# Designing against a loop-rich face of a DUF5675 domain: a residue-by-residue review

The target is a DUF5675 domain-containing protein from *Prevotella*. The site poses a mixed chemical problem: exposed aromatic rings sit among acidic and basic side chains, and much of the surface is loop. A binder has to cover the rings with nonpolar groups while giving the nearby charges suitable partners. The binder here is an 87-residue helical minibinder.

All structures and outcomes below are computed, not measured; they are plausible predictions that no experiment has confirmed.

Target sequence: MTKIILKRIAKKKDYTIGCLYVDSNFVCNTLEDTDRGLKDTDNVLYVKAHKIFGKTAIPVGTYKIELTYSPKFKRVLPLLTNVKGFSGIRIHQGNFPTDTDGCILVGMNTFKGGVFRSEEKLNKLMELLKDKKDIEIEIK

Starting design, the first baseline: GEEFEEEYEELKREAEEQFADEPLTDDEKDFAMLLFEFLRKSRKQLRRLVRHAKKMGDERNLRVLRKFLRKRGLEEEFEEDLEEEEQ

Predicted structure:
């Protein structure tokens, strides 16, 4: 089992900053939309009623990850499965919250509300995850 | 990291050259590199970054950004984006 931990460390009005670890080793920061206090134990109707499309971070909890080809990004990317109230949630590149509709962006949080070196950190993450058959992410 | 070294080294050289008369912290240098990266894409992309930095109230990086624009002769073009929110 390869374990990814996303620890959300700053929850702001329009974005959420986190730290991403793979098997306890720090890899990079993350950038998500607003954390609205959703949990994977919430009812799906509750999640749908309390999210704002394209502006809501996914519920905290644990998700299996599959490495699948993304036609949108034309590369293999991590896909989180069975995310209540959300579809197509991936980890991918981007710099601002407006670059995603609920997905998880990676990079280094060297400026307010954004991440730098996003594609570089995504490629590093993918190198750590390639050839792994059993990948799980815990968001907390 | 090291897989994008050639591109990032080029951006790093540009940032260091433009700010040679003033030492930048590592974070400020990273932001200068981001400004060059976005300018390479388009004025529209650079405007996105300018508006984002202003919206966030990122005063340290706004100083880097204002100096970047001044040295490149773009200060007047972005004046409206930088002044309206400080009223």
């Amino acid at each position: 089992m390869t374990k990814i931990i996303l620890k959300r460390i700053a929850k702001k009005k329009d974005y959420t900053i986190g730290c991403l670890y793979v098997d306890s080793n720090f890899v990079c920061n993350t950038l998500e939309d607003t954390d609205r206090g959703l949990k994977d134990t919430d009812n799906v109707l509750y999640v749908k009623a309390h999210k704002i499309f394209g502006k809501t971070a996914i519920p905290v909890g644990t998700y299996k990850i599959e490495l699948t080809y993304s036609p949108k990004f034309k590369r293999v990317l991590p896909l989180l499965t069975n995310v209540k109230g959300f579809s197509g949630i991936r980890i991918h590149q981007g710099n601002f919250p407006t670059d995603t509709d609920g997905c998880i962006l990676v990079g280094m949080n060297t400026f307010k509300g954004g991440v730098f070196r996003s594609e570089e950190k995504l490629n590093k993450l993918m190198e750590l995850l390639k050839d792994k058959k059993d990948i799980e992410i815990e968001i907390k | 990291g090291e897989e994008f070294e050639e591109e990032y080294e080029e951006l790093k050289r540009e940032a260091e050259e433009q700010f040679a008369d003033e030492p930048l912290t590592d974070d400020e240098k990273d932001f200068a590199m981001l400004l060059f990266e976005f300018l390479r894409k388009s004025r529209k992309q650079l405007r996105r970054l300018v508006r984002h930095a202003k919206k966030m109230g990122d005063e340290r990086n706004l100083r880097v950004l204002r100096k970047f624009l001044r040295k490149r002769g773009l200060e007047e073009e972005f004046e409206e984006d930088l002044e309206e929110e400080e009223q």

In the starting model, three binder helices and a loop meet the target. On helix 1, Phe4 lies against target Glu119, Glu120 and Asn123, and Tyr8 against target Arg117. Helix 2 brings Asp30, Phe31, Met33, Leu34 and Phe38 to the target's Phe96, Phe111 and Phe116 and their neighbors. Helix 3 adds Arg48, Leu49, His52, Lys55 and Met56, and Asp58 follows in a loop. Each mutant below is compared with the baseline of that moment, and replaces it only if predicted to be better.

## R48N

The R48N mutant is a far poorer predicted binder than the starting design, which remains the baseline. On helix 3, Arg48 covers target Phe96 and forms a salt bridge with target Asp99. Asn48 keeps no lasting contact with the target. The likely reason is that asparagine is shorter and uncharged, so it cannot replace the salt bridge.

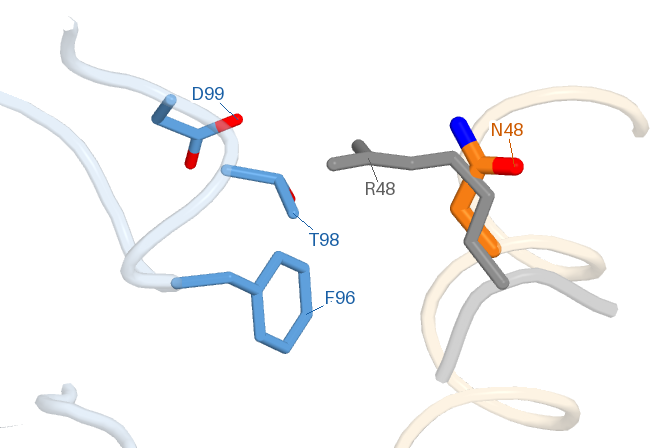
Close-up of R48N, with the old side chain in gray, the new one in orange, and target residues Phe96, Thr98 and Asp99 in blue. The close-ups each come from a single predicted structure, whose polar contacts are dashed; only those that persist from model to model count as bonds in the text.

## F4L

With F4L, near the start of helix 1, the design is a better predicted binder and becomes the baseline. Phe4 touches target Glu119, Glu120 and Asn123; Leu4 keeps the two glutamates but gives up Asn123. The contact list, being shorter, does not explain the gain. Perhaps a smaller nonpolar side chain simply fits better here.

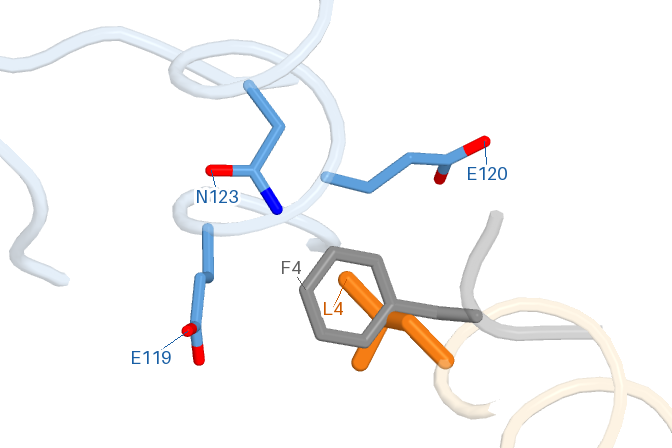
Close-up of F4L beside target residues Glu119, Glu120 and Asn123.

## L4A

Cutting the same side chain back further, L4A is a far poorer predicted binder, so Leu4 stays. Ala4 reaches only target Glu120, and binder Tyr8 loses its contact with target Phe116. Alanine probably offers too little nonpolar surface at this position.

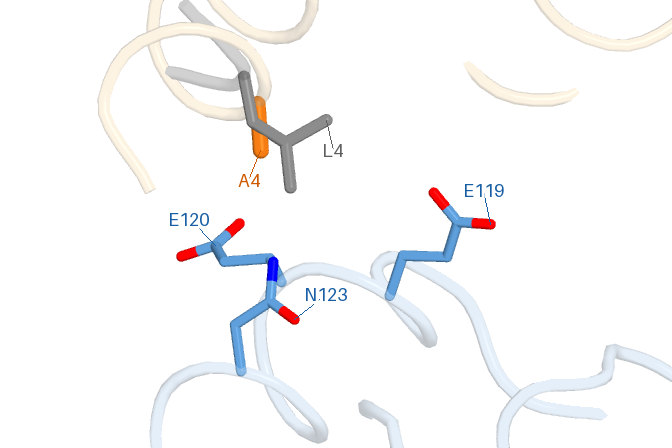
Close-up of L4A beside target residues Glu119, Glu120 and Asn123.

## D27N/M56Q/G57D/R72K

This four-mutation mutant is about as good a predicted binder as the baseline, which is retained. On helix 2, Asn27 rests against target Thr110 more fully than Asp27 does. On helix 3, Gln56 keeps target Lys112 but loses the Tyr15 contact made by Met56. Asp57, in the loop, is as marginal to Lys112 as Gly57, and residue 72 on helix 4 has no steady contact in either form. Small gains and losses may cancel, but the combination cannot show that.

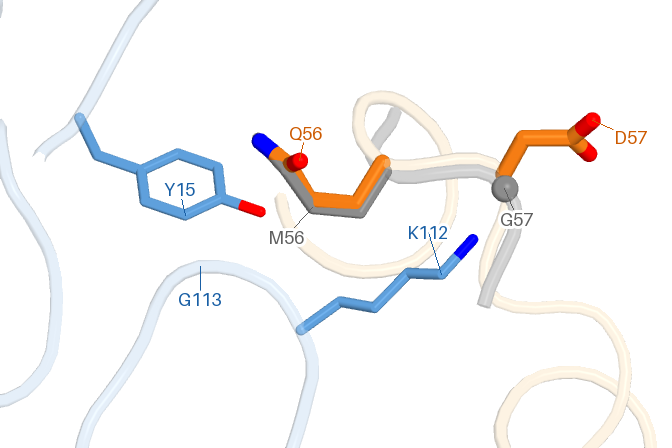
Close-up of M56Q and G57D beside target residues Tyr15, Lys112 and Gly113.

## K67I

Swapping a charged residue for a nonpolar one on helix 4, K67I is an equally good predicted binder, and the baseline stands. Neither Lys67 nor Ile67 has a steady target contact, which fits the lack of effect. Elsewhere, Tyr8 picks up target Glu120, with no visible benefit to the prediction.

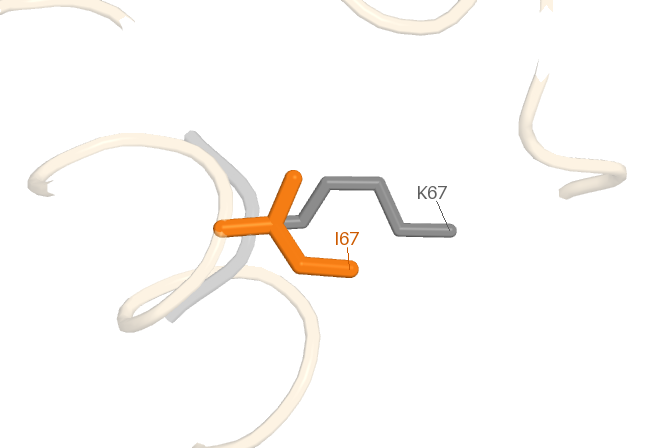
Close-up of K67I, a position with no target residue close enough to draw.

## F31S

F31S, on helix 2, is a far poorer predicted binder and is not carried forward. Phe31 covers target Phe111, whereas Ser31 has no steady contact. New contacts from Glu37 to target Phe116 and from Arg48 to target Thr98 do not make up for this, and Asp30 loses Phe116. A small polar side chain is probably a weak substitute for an aromatic ring against another ring.

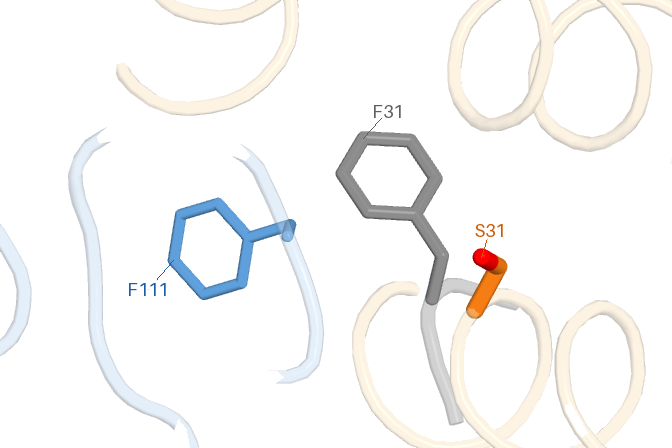
Close-up of F31S beside target residue Phe111.

## L4V/M33R/R48L/R60Q

Together these four mutations give a far poorer predicted binder, and the baseline is unchanged. They alter Leu4 at the glutamates, Met33 against target Phe116, Arg48 with its salt bridge to target Asp99, and Arg60, which only grazes target Thr110. The model does not place this mutant reliably, so its new contacts cannot be read. R48L removes the charge that pairs with Asp99, a plausible contributor, but the blame cannot be divided.

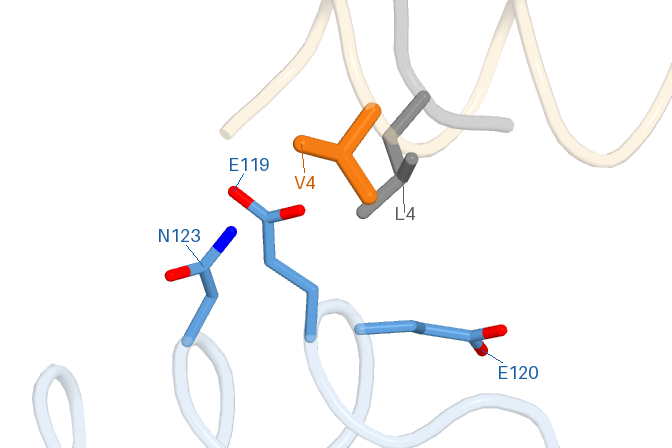
Close-up of L4V beside target residues Glu119, Glu120 and Asn123.

## Y8W

Y8W, on helix 1, is a far poorer predicted binder, leaving Tyr8 in the baseline. Both side chains lie against target Phe116 and Arg117, so the contacts do not account for the drop. Tryptophan is bulkier and lacks tyrosine's hydroxyl; either difference could matter.

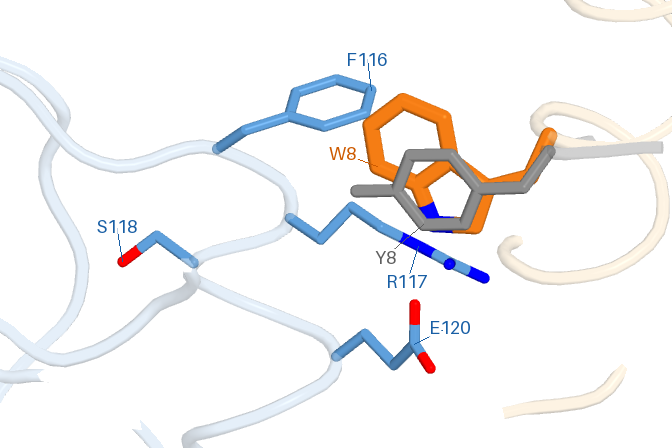
Close-up of Y8W beside target residues Phe116, Arg117, Ser118 and Glu120.

## E10R/D30E/F38M/A53V

This combination is a better predicted binder and becomes the new baseline. On helix 2, Glu30 keeps target Phe116 and gains a salt bridge with target Arg117, though it drops Thr110. Met38 holds the same target residues as Phe38, Asn95 and Phe96. Neither Arg10 nor Val53 has a steady contact. Elsewhere, Arg48 gains a hydrogen bond to target Thr98, Leu49 reaches Phe111, and Lys55 pairs with Asp14. The longer acidic side chain at 30 may help by reaching Arg117, but the four mutations are not separated.

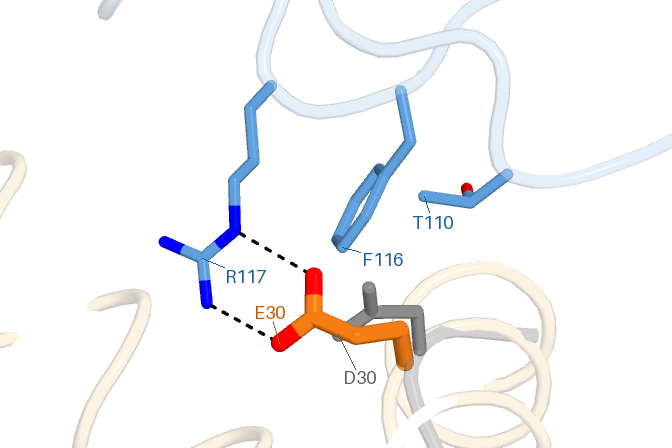
Close-up of D30E beside target residues Thr110, Phe116 and Arg117.

## L4E/Y8K/M33L/L34I

Changing four contact residues at once, this mutant is a far poorer predicted binder, and the baseline holds. In the baseline, Leu4 and Tyr8 cover the Glu119 to Arg117 side of the site, while Met33 and Leu34 cover target Phe116, with Leu34 also on Phe111. No dependable placement emerges for the mutant. L4E sets a negative charge near two target glutamates, a likely source of repulsion, yet the other three mutations may share the cost.

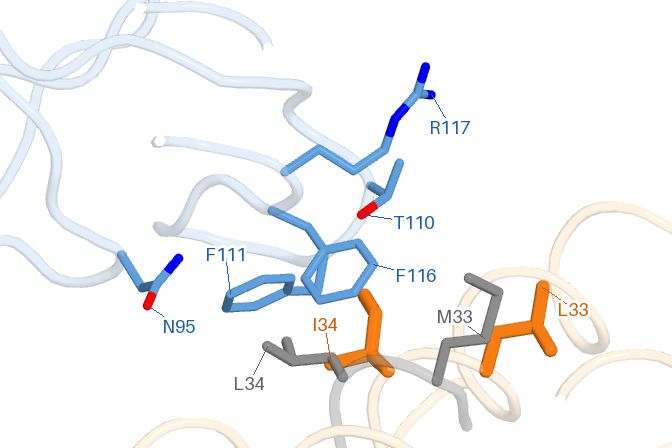
Close-up of M33L and L34I beside target residues Asn95, Thr110, Phe111, Phe116 and Arg117.

## M56Q

Alone, M56Q makes no real difference: the mutant is as good a predicted binder as the baseline, which is kept. Met56 and Gln56 both touch target Tyr15 and Lys112. Glutamine is similar in length to methionine, which may be why it can hold the same neighbors.

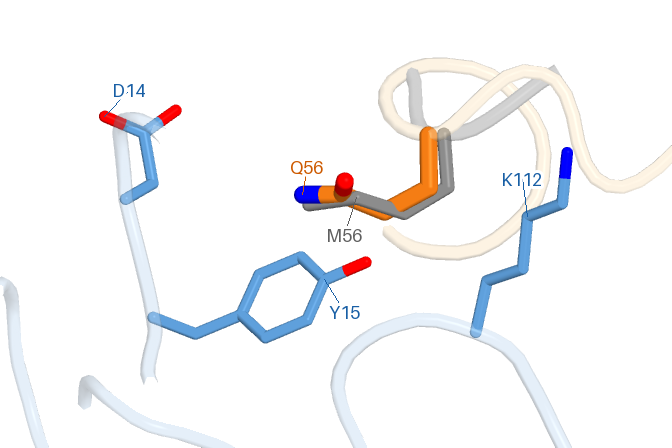
Close-up of M56Q beside target residues Asp14, Tyr15 and Lys112.

## E30L/L34V/K55V/D58N

These four mutations yield a far poorer predicted binder, so none is carried forward. Three of them remove charge: Glu30 pairs with target Arg117, Lys55 with target Asp14, and Asp58 hydrogen-bonds to the backbone of target Lys112. The fourth trims Leu34 at target Phe111 and Phe116. The mutant's pose is too uncertain to interpret, but losing two salt bridges together is a reasonable suspect.

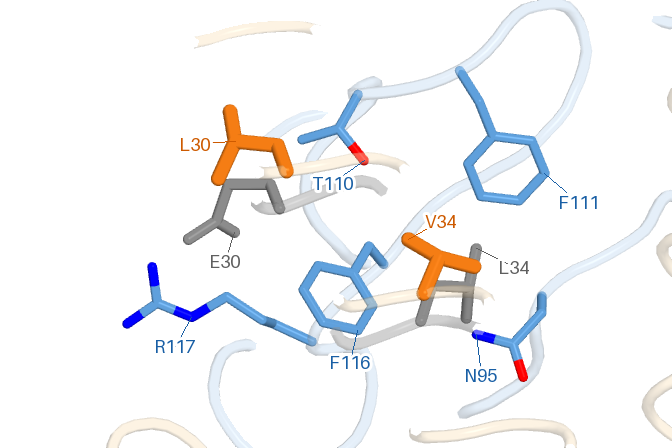
Close-up of E30L and L34V beside target residues Asn95, Thr110, Phe111, Phe116 and Arg117.

## E22V/L34A/M56Q/R70E

This mutant is a better predicted binder and replaces the baseline. Ala34 keeps target Phe116 but leaves Phe111, while Phe31 adds Thr110 and Glu37 adds Phe116. Glu30 loses its packing on Phe116 but keeps its salt bridge. Gln56 holds Tyr15 and Lys112, as before; positions 22 and 70 have no steady contact. M56Q alone is neutral in the earlier baseline, so the gain probably needs one or more of the others. A smaller residue at 34 may let its neighbors settle differently, but no mutant isolates it.

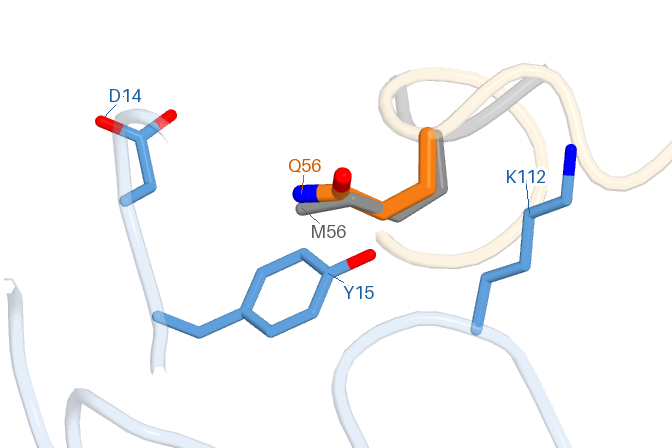
Close-up of M56Q beside target residues Asp14, Tyr15 and Lys112.

## Y8L/E30D/Q56W/N61H

The combination is a far poorer predicted binder, and the baseline remains. Leu8 loses target Glu120, Asp30 exchanges the Arg117 salt bridge for contact with Thr110, and Trp56 leaves Tyr15 and Lys112 for Asp14. On helix 4, His61 touches Phe111 but gives up the hydrogen bond that Asn61 makes to the backbone of Thr110. Lys55 and Asp58 also lose their polar contacts, against one new hydrogen bond from Lys41 to Asn95. The broad loss of polar pairing probably matters more than any single swap.

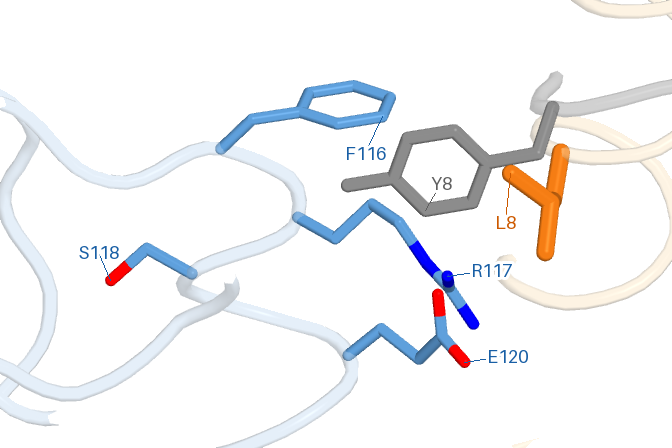
Close-up of Y8L beside target residues Phe116, Arg117, Ser118 and Glu120.

## L11I/E30Q/M38P/Q56I

Here too the mutant is a far poorer predicted binder, and the baseline is untouched. Leu11 only grazes target Phe116, but Glu30, Met38 and Gln56 all make clear contacts. The model gives no trustworthy position for the replacements. Proline disrupts helices, so M38P, within helix 2, is a strong candidate for the damage, though E30Q also removes a charge.

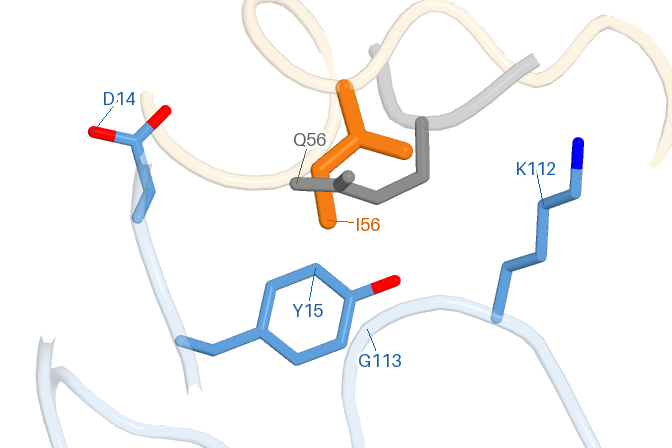
Close-up of Q56I beside target residues Asp14, Tyr15, Lys112 and Gly113.

## L4I/D27S/E30K/F31I

This set produces a far poorer predicted binder and is dropped. It changes Leu4 at the target glutamates, Asp27 at the edge of Thr110, Glu30 in its salt bridge with Arg117, and Phe31 against Thr110 and Phe111. With no reliable pose, the separate effects stay hidden. E30K places positive charge near a positive target residue, which would be expected to repel.

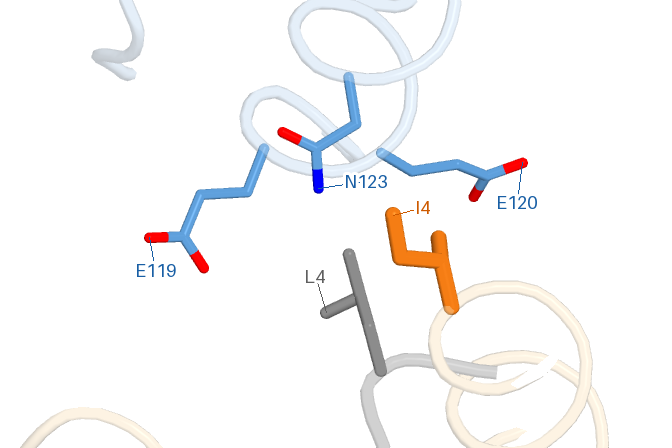
Close-up of L4I beside target residues Glu119, Glu120 and Asn123.

## D27T/E30L/E37A/Q56W

As a group, these mutations make a far poorer predicted binder, and the baseline stays. Glu30 loses the charge that pairs with target Arg117, Glu37 is cut back from target Phe116, and Gln56 becomes a bulky aromatic. Asp27 has only marginal contact to begin with. The pose is again unresolved; the lost charge at 30 is one plausible cause among several.

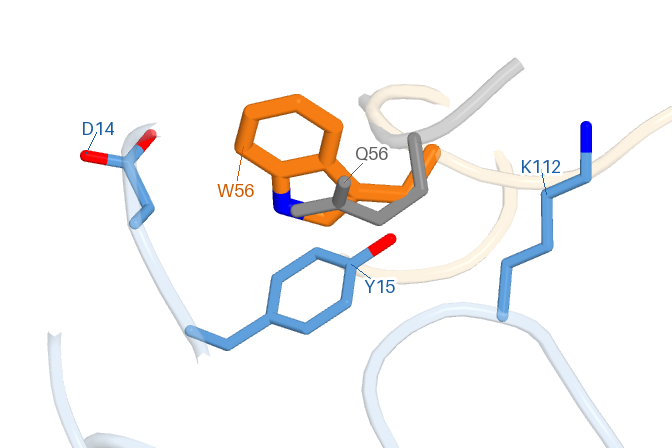
Close-up of Q56W beside target residues Asp14, Tyr15 and Lys112.

## F31W

F31W is a far poorer predicted binder, so Phe31 is kept. Trp31 still covers target Phe111 but loses Thr110, which Glu30 now touches instead. Tryptophan's greater bulk may not suit this spot, even though it is aromatic.

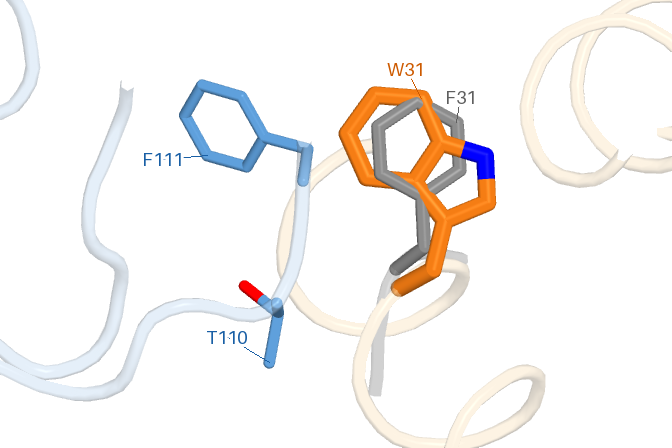
Close-up of F31W beside target residues Thr110 and Phe111.

## The best design

The last baseline, E22V/L34A/M56Q/R70E built on F4L and E10R/D30E/F38M/A53V, is the overall best and a far better predicted binder than the starting design. Its modelled interface is confident.

Final design: GEELEEEYERLKREAEEQFADVPLTDDEKEFAMALFEMLRKSRKQLRRLVRHVKKQGDERNLRVLRKFLEKRGLEEEFEEDLEEEEQ

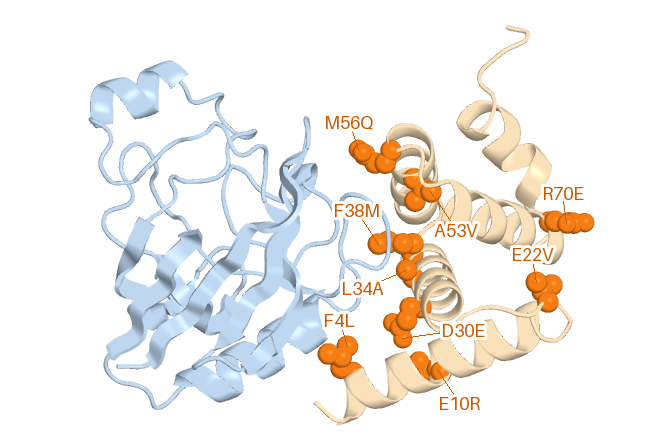
The whole final complex, with the target in pale blue, the binder in pale orange, and side chains that differ from the starting design as orange spheres.

## What this target wants from a binder

The predictions favor a nonpolar core ringed by well-placed charges. The clearest lessons come from single mutations. Position 4 favors leucine beside target Glu119 and Glu120: phenylalanine is poorer and alanine far poorer, while valine, isoleucine and glutamate appear only in failing combinations. Position 8 favors tyrosine over tryptophan. Position 31 favors phenylalanine against target Phe111, since both serine and tryptophan cost heavily. Position 48 favors arginine, which covers Phe96 and pairs with Asp99; asparagine does not replace it.

Other lessons are less certain because the mutations came in groups. Glutamate at 30 fits the positive charge of Arg117, and every departure from it sits in a far poorer mutant. Methionine at 38 and alanine at 34 appear in improved designs, without proof that either drives the gain. Lys55 and Asp58 are best kept for their polar contacts with Asp14 and the Lys112 backbone, as is Asn61 for its bond to the Thr110 backbone. Position 56 tolerates methionine or glutamine; tryptophan and isoleucine there occur only in failing groups.

What the predictions advise against is shrinking Leu4, replacing Phe31, removing the charge at 48, and changing several contact residues at once. Proline inside a contact helix is also a poor risk. Positions without steady contact, such as 67, look freer to vary.